# A two-helix minibinder against an aromatic oxygenase small subunit

The site on this target, the small subunit of a bacterial aromatic oxygenase, posed a problem of mixed chemistry. Methionines, isoleucines and leucines lay among charged side chains, amides and exposed backbone. A binder had to cover the greasy parts while offering a partner to any polar group it took out of water.

The target had this sequence: MELQYHVEQLLTRYVQCIDDDRLEAWPDLFVDDCSYRIIPRENADRGMSIGIMDCDSRGMLHDRVVSLRNANVYPEHFYRHLVSSVHIAGIDNGEISVQSNYAVLQTRNDGTTKLYSAGRYMDRIVAVGDALRFKEKLVILDTYRIDTLLARPL

The starting design, a 74-residue minibinder, had this one: SEPLREALGRYKAGLQQHFDIERAFRDLIARLQKQGRLAEAQKAQDDFNTVLPNNQKQIRKYQRIIARLEAALQ

Here is the predicted structure of the unmutated complex.
């Protein structure tokens, strides 16, 4: 019960920092030696480990934020993450395995909202002091026809 | 086969996005310099210098998997 609450609070902070455009805080939710990957479900089913987004350190997450702030090639939009079915699948060697479902709604300047992406998070979470941090976030993407994955984080 | 061609297309799109990041930085810096906004141009140049090594590592990763997929599709 208490662990479930703290896991859900980490996921809440994750989606809020992205959705509220506090992207500079996004890398702080990860440990230094971390992984963030986006892999289409079809590729994950084949065991292909290289993602269509593939960051292997907190430094690379920082680079993604800097790139977005300076090199945004897509129209302005807002995301709204919906995360559900948060399941703690196990704890092994101090790492908490968590699975959850996500959907991202995208709203553009004309006020229209559409389903931008849907899929699953496969996370590994660790305790650092009294806080939880991501060691790994694997985004398994059901929406395999997506226009860009290099704008805001999923 | 159809699944491999779909995967190839996705990795090619990812590669192109990394090239687009480099082009967007260069265009931003040039535009700021032309407008006389030199402090902002320097900030953008510093940011570009920070991200470029990792962006180039990603480009090389995508080029390798694209080459493997193209070979498999011959």
């Amino acid at each position: 019960m208490e662990l479930q609450y703290h896991v859900e609070q980490l996921l809440t902070r994750y989606v809020q920092c992205i959705d509220d455009d506090r992207l500079e805080a996004w890398p702080d939710l990860f440990v230094d030696d971390c992984s963030y990957r986006i892999i289409p479900r079809e590729n994950a089913d084949r065991g292909m480990s290289i993602g269509i987004m593939d960051c292997d350190s907190r430094g690379m997450l920082h680079d993604r934020v800097v790139s977005l702030r300076n090199a945004n090639v897509y129209p302005e939009h807002f995301y709204r993450h919906l995360v559900s079915s948060v399941h703690i699948a196990g704890i092994d060697n101090g790492e908490i395995s968590v699975q959850s479902n996500y959907a991202v709604l995208q709203t553009r300047n004309d006020g229209t909202t559409k389903l931008y992406s849907a899929g699953r998070y496969m996370d590994r979470i660790v305790a650092v002091g009294d806080a939880l941090r991501f060691k790994e976030k694997l985004v398994i993407l059901d929406t395999y026809r997506i226009d860009t994955l290099l704008a805001r984080p999923l | 086969s159809e699944p491999l061609r779909e995967a190839l297309g996705r990795y090619k799109a990812g590669l192109q996005q990394h090239f687009d990041i480099e082009r967007a930085f260069r265009d931003l810096i040039a535009r700021l310099q032309k407008q006389g906004r030199l402090a902002e141009a320097q900030k953008a140049q510093d940011d570009f210098n920070t991200v470029l090594p990792n962006n180039q590592k990603q480009i090389r990763k995508y080029q390798r998997i694209i080459a493997r997929l193209e070979a498999a599709l011959q």

However plausible they look, the structures and binding effects described here were all computed, and none was measured. Each mutant was made from the working design, meaning the best one up to that point, and was compared with it.

## Helix 1 at the I50 loop

According to the structural model, Y11A left binding to the target about the same. Binder Y11, on helix 1, had packed against target M48, I50 and I52 and made hydrogen bonds to N43 and the backbone of I50. Alanine only grazed I50. Binder E6 also lost its salt bridge to target R145 and lay near the like-charged E42. The contacts did not explain why so much could be given up so cheaply. With no clear gain, the working design kept its tyrosine.

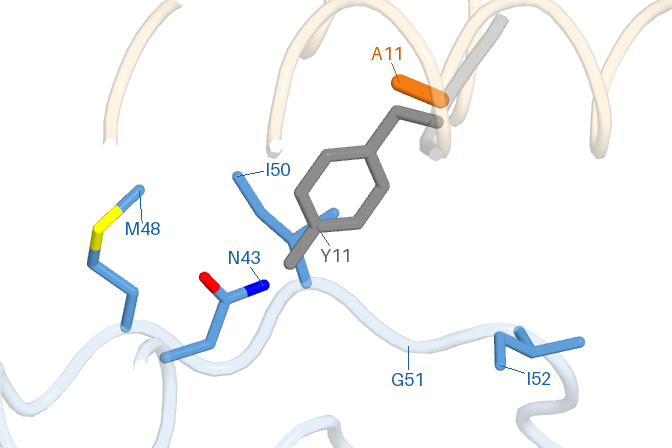
Y11A beside target N43, M48, I50 and I52, with the old side chain in gray, the new one in orange and the target's residues in blue. The close-ups each come from a single predicted structure, whose polar contacts are dashed; only those that persist from model to model count as bonds in the text.

## The middle of the two helices

With Q58Y swapped in, the design ended up a weaker predicted binder. From helix 2, Q58 had hydrogen-bonded to the backbone of target D54 while resting against M60. The mutant could not be placed reliably on the target, so there were no new contacts to read. Probably a rigid ring could not put its hydroxyl where the flexible glutamine had put its amide. Q58 stayed.

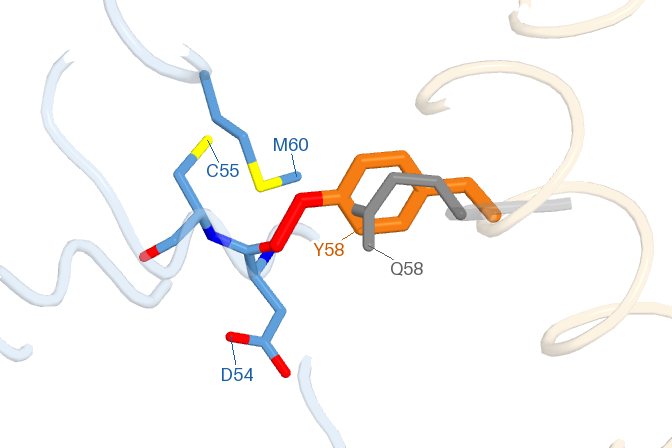
Q58Y with target D54, C55 and M60.

By the model's reckoning, the H18I mutant was a weaker binder than the working design. H18, on helix 1, had made no consistent contact with the target, and the mutant's binding mode was uncertain, so the contacts offered no explanation. A β-branched residue may have disturbed the binder's own helix or its packing, but that is a guess. The histidine was retained.

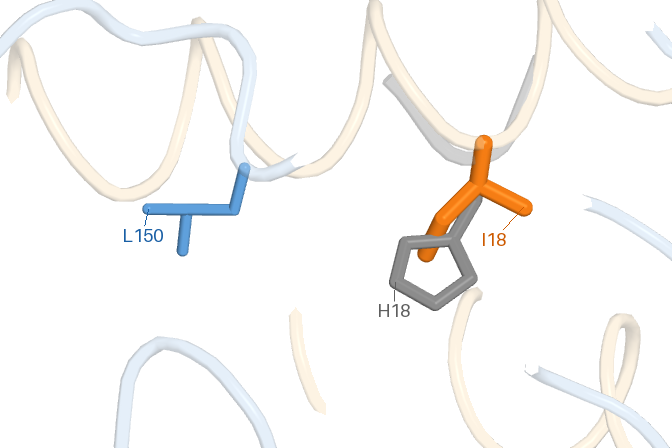
H18I with target L150.

Predicted binding by the V51F mutant trailed that of the working design. Binder V51, on helix 2, had sat against D63 and V66, a turn apart on a target helix. With phenylalanine, no dependable complex emerged. Both side chains are hydrophobic, so I would suspect size and shape: a space that suited valine may have had no room for a ring. The mutation was dropped.

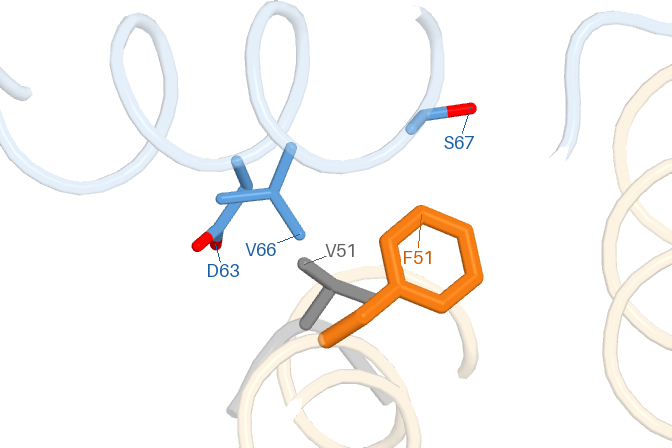
V51F with target D63, V66 and S67.

## The patch around P40

According to the structural model, R10T increased binding to the target. On helix 1, R10 had lain against target P40, with a salt bridge to E42 and a hydrogen bond to N43. Threonine gave up those polar links, kept P40 and added packing against I52. Elsewhere, binder E6 lost its salt bridge to target R145, and binder Q17 lost contact with target L150.

An exposed salt bridge often earns little once the costs of shedding water and ordering a long side chain are paid. A compact residue against proline and isoleucine was plausibly the better bargain here. R10T entered the working design.

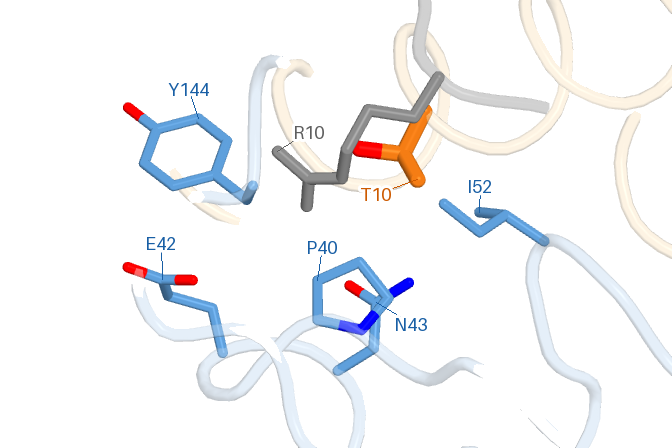
R10T with target P40, E42, N43 and I52.

## Helix 2 over D54 and D63

With K61I swapped in, the design ended up a far weaker binder in the prediction. Binder K61 had done two jobs, packing against target I50 and forming a salt bridge with D54. The mutant had no trustworthy placement. Isoleucine could supply hydrocarbon but nothing for a carboxylate, so leaving D54 without this partner was a likely cause. The lysine remained.

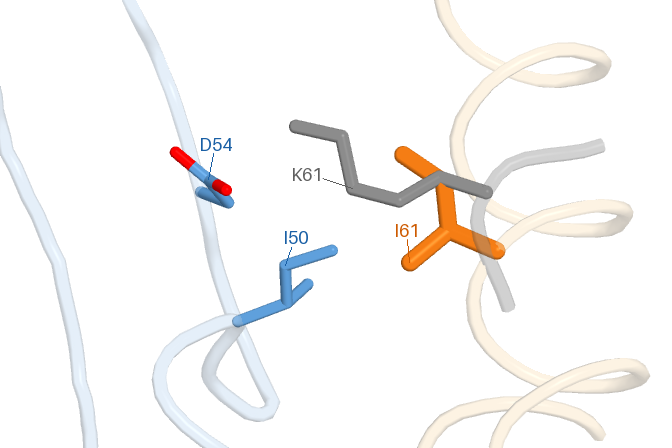
K61I with target I50 and D54.

By the model's reckoning, the N54F mutant was a much weaker binder than the working design. Binder N54 had touched target M60 and hydrogen-bonded to D63. Phenylalanine can pack well against methionine, yet the model could not settle on an arrangement for this complex. Presumably the ring removed the hydrogen bond and crowded an acidic group with nonpolar bulk. N54 was kept.

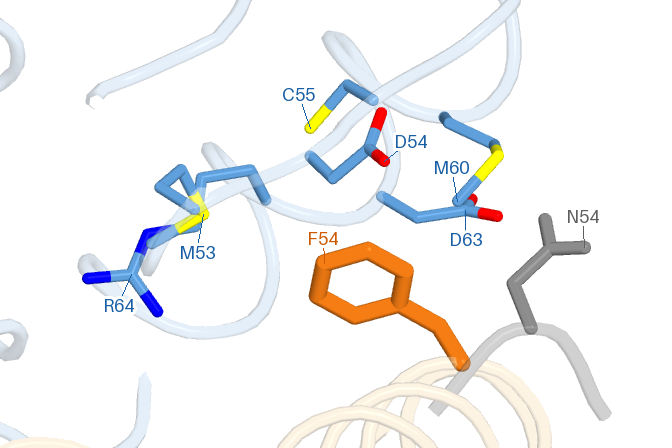
Binder mutation N54F with target D54, M60, D63 and R64.

## Helix 1 against S67, N70 and A71

Computed binding by the F25R mutant fell far behind that of the working design. The ring of binder F25 had lain across target S67 and N70, a reminder that polar residues also offer surfaces for packing. Where the arginine mutant would sit was unclear. A flexible, charged chain was probably a poor substitute for the broad aromatic face, and the mutation was not carried forward.

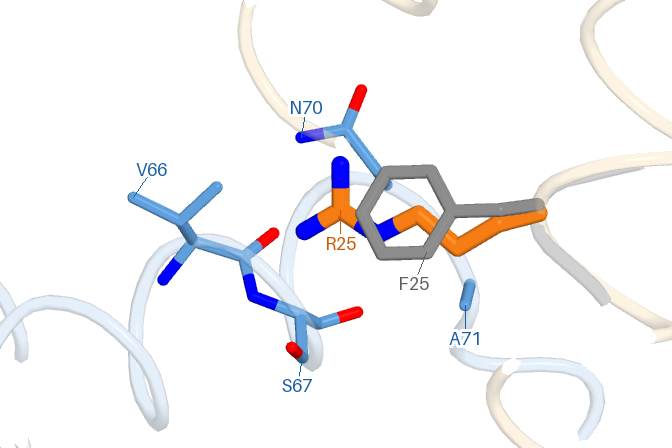
F25R, laid onto the earlier design's pose, with target V66, S67, N70 and A71.

According to the structural model, A24Y sharply decreased binding to the target. Binder A24 had packed against target A71, and contact between two alanines implies closely spaced backbones. The mutant gave no reliable complex, but the simplest reading was that tyrosine did not fit the gap. Alanine stayed in the working design.

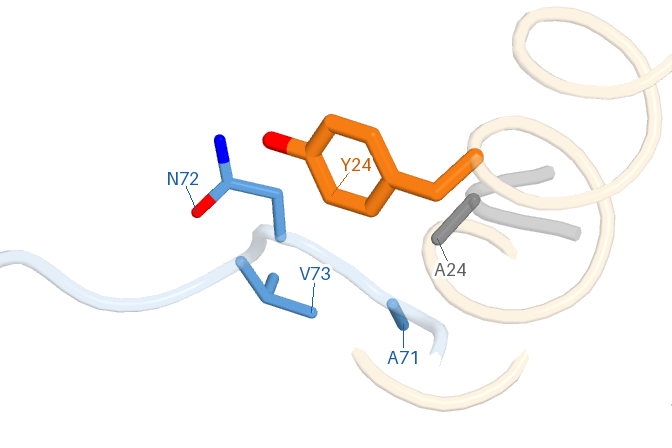
A24Y with target A71, N72 and V73.

## The rims of the site and the backbone at G51

With P3D swapped in, the design ended up a stronger predicted binder. P3, at the start of helix 1, had simply leaned on target R46. Aspartate kept that contact and added a salt bridge to the arginine, while binder T10 picked up contact with target G51. Charge pairing was the obvious candidate for the gain, although aspartate also tends to stabilize the first turn of a helix. P3D joined R10T in the working design.

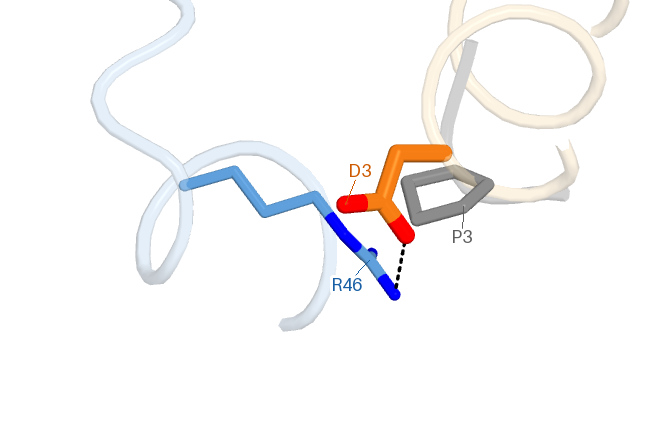
P3D with target R46, the old binder laid onto the new pose.

By the model's reckoning, the Y62T mutant was a far weaker binder than the working design. From helix 2, Y62 had packed against target I50 and hydrogen-bonded to the backbone of G51. The mutant could not be positioned with any certainty. Threonine also carries a hydroxyl, but it probably lacked both the reach to meet that backbone and the surface to cover I50. Y62 was retained.

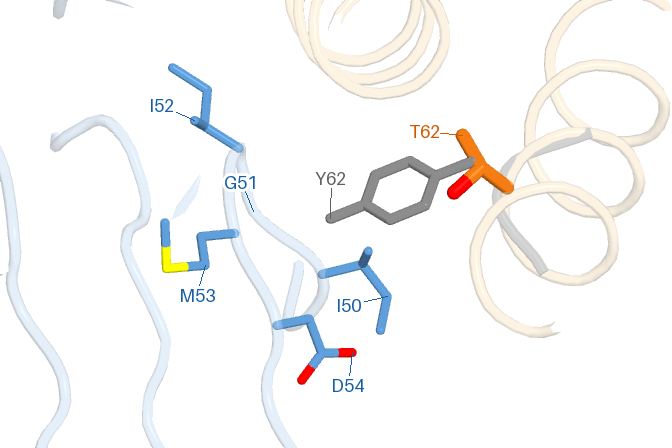
Y62T, laid onto the earlier design's pose, with target I50, G51, I52, M53 and D54.

Modelled binding by the L28K mutant surpassed that of the working design. L28, on helix 1, had rested against target N70. Lysine preserved the packing and added a hydrogen bond to the same residue. It seemed well matched to an asparagine, with methylenes to stand in for leucine and an amino group to donate to the amide. L28K was carried forward with P3D and R10T.

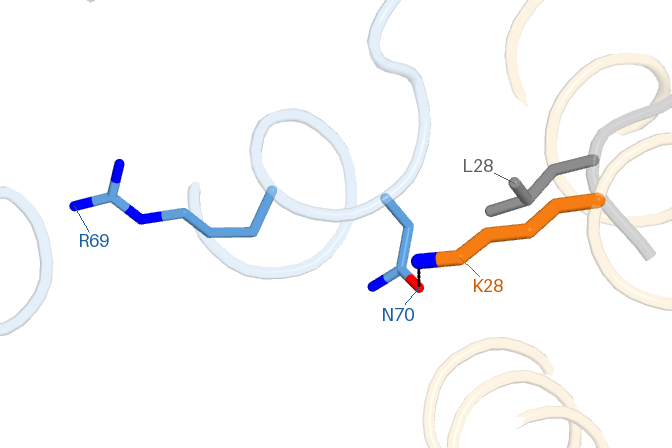
L28K with target R69 and N70.

## Along the target from I50 to D54

According to the structural model, Y11A in this background increased binding to the target. By now binder Y11 was touching only target I50, through packing and a backbone hydrogen bond, and alanine again just brushed that residue. Around it, binder T10 gained contact with I50 as binder K61 lost it, and binder Q17 traded a hydrogen bond to the backbone of target L149 for one to the backbone of I52.

The same mutation had made little difference in the starting design. Here the tyrosine had less to lose, and removing it may have let helix 1 settle more favorably. Which of the intervening mutations made that possible was not isolated. Y11A was taken into the working design.

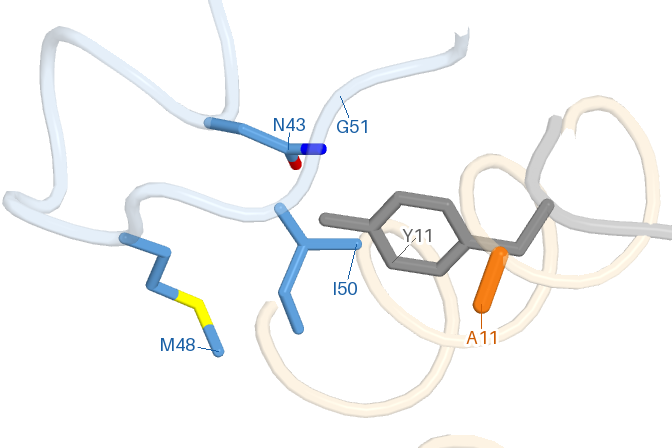
Y11A with target N43, M48, I50 and G51.

With Q17I swapped in, the design was predicted to bind much like the working design. On helix 1, Q17 had hydrogen-bonded to target R64 and the backbone of I52, whereas isoleucine packed against I52 and L149. This spot offered both polar and greasy partners, and one kind of contact apparently compensated for the other. The glutamine stayed.

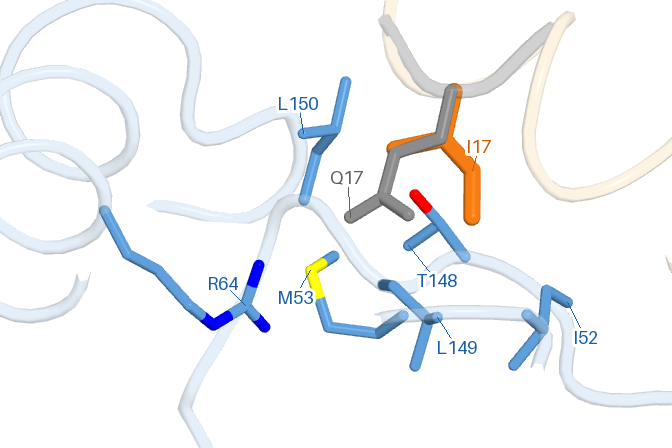
Q17I with target I52, R64 and L149.

By the model's reckoning, the K61H mutant was about as good a binder as the working design. The salt bridge from binder K61 to target D54 became a hydrogen bond from histidine, and binder Y62 gained a hydrogen bond to the backbone of target M53. Set beside K61I, this suggested that a polar partner for D54 mattered more than a salt bridge as such. The working design kept lysine.

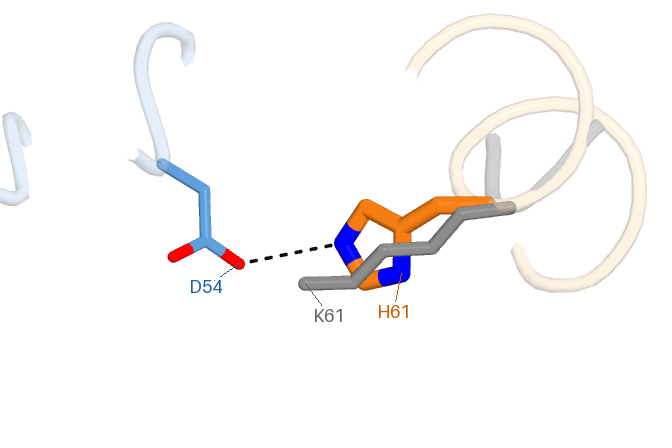
K61H with target D54.

## The helical surface at N70

Predicted binding by the F25P mutant trailed that of the working design by a wide margin. Where binder F25 had covered target S67 and N70, proline scarcely reached N70. Binder K28 lost its packing against N70 and binder D47 its hydrogen bond to it, although the backbone of binder A44 gained one. Proline may well have distorted helix 1, but since helix-friendly arginine also fared badly, loss of the ring probably contributed in both cases. F25 stayed.

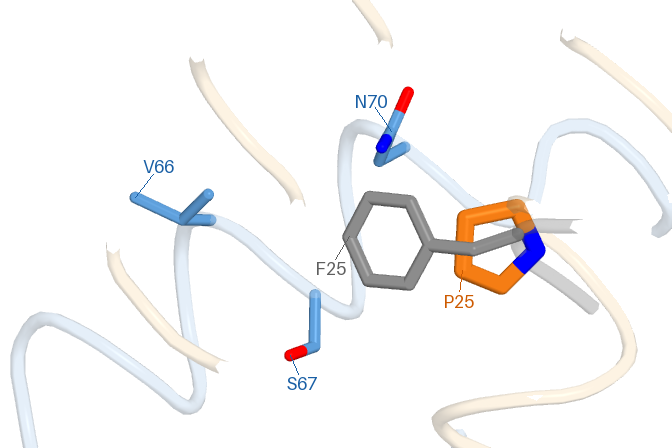
F25P with target V66, S67 and N70.

## The whole interface

The best design overall carried P3D, R10T, Y11A and L28K, all on helix 1. It was predicted to bind far better than the starting design, and its interface was modelled with confidence.

Its sequence was: SEDLREALGTAKAGLQQHFDIERAFRDKIARLQKQGRLAEAQKAQDDFNTVLPNNQKQIRKYQRIIARLEAALQ

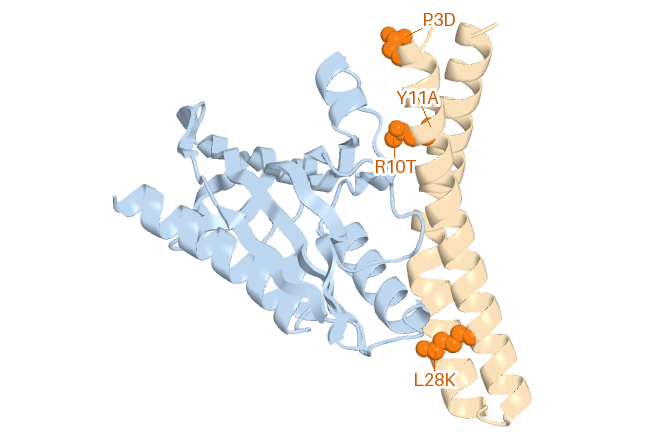
The final complex, with the target in pale blue, the binder in pale orange and the side chains that differ from the start as orange spheres.

On binder helix 1, the predictions favored an aromatic face at position 25 against target S67 and N70, and a small residue at 24 opposite A71. They preferred compact side chains at binder positions 10 and 11, near target P40 and I50, though alanine at 11 helped only in the later background. At the rims they favored aspartate at 3 near target R46 and lysine at 28 beside N70, with the caveat that D3 showed only packing in the final model. Binder position 17 accepted either glutamine or isoleucine, and histidine was preferred to isoleucine at 18 for unclear reasons.

On helix 2, they favored a modest hydrophobe at 51, amides at 54 and 58 for target D63 and the backbone of D54, a polar partner at 61 for the target's D54, and a tyrosine at 62 long enough to reach the target backbone. The things to avoid, by these predictions, were large rings at binder positions 24, 51, 54 and 58, a purely nonpolar residue at 61, a short one at 62, and arginine or proline in place of F25.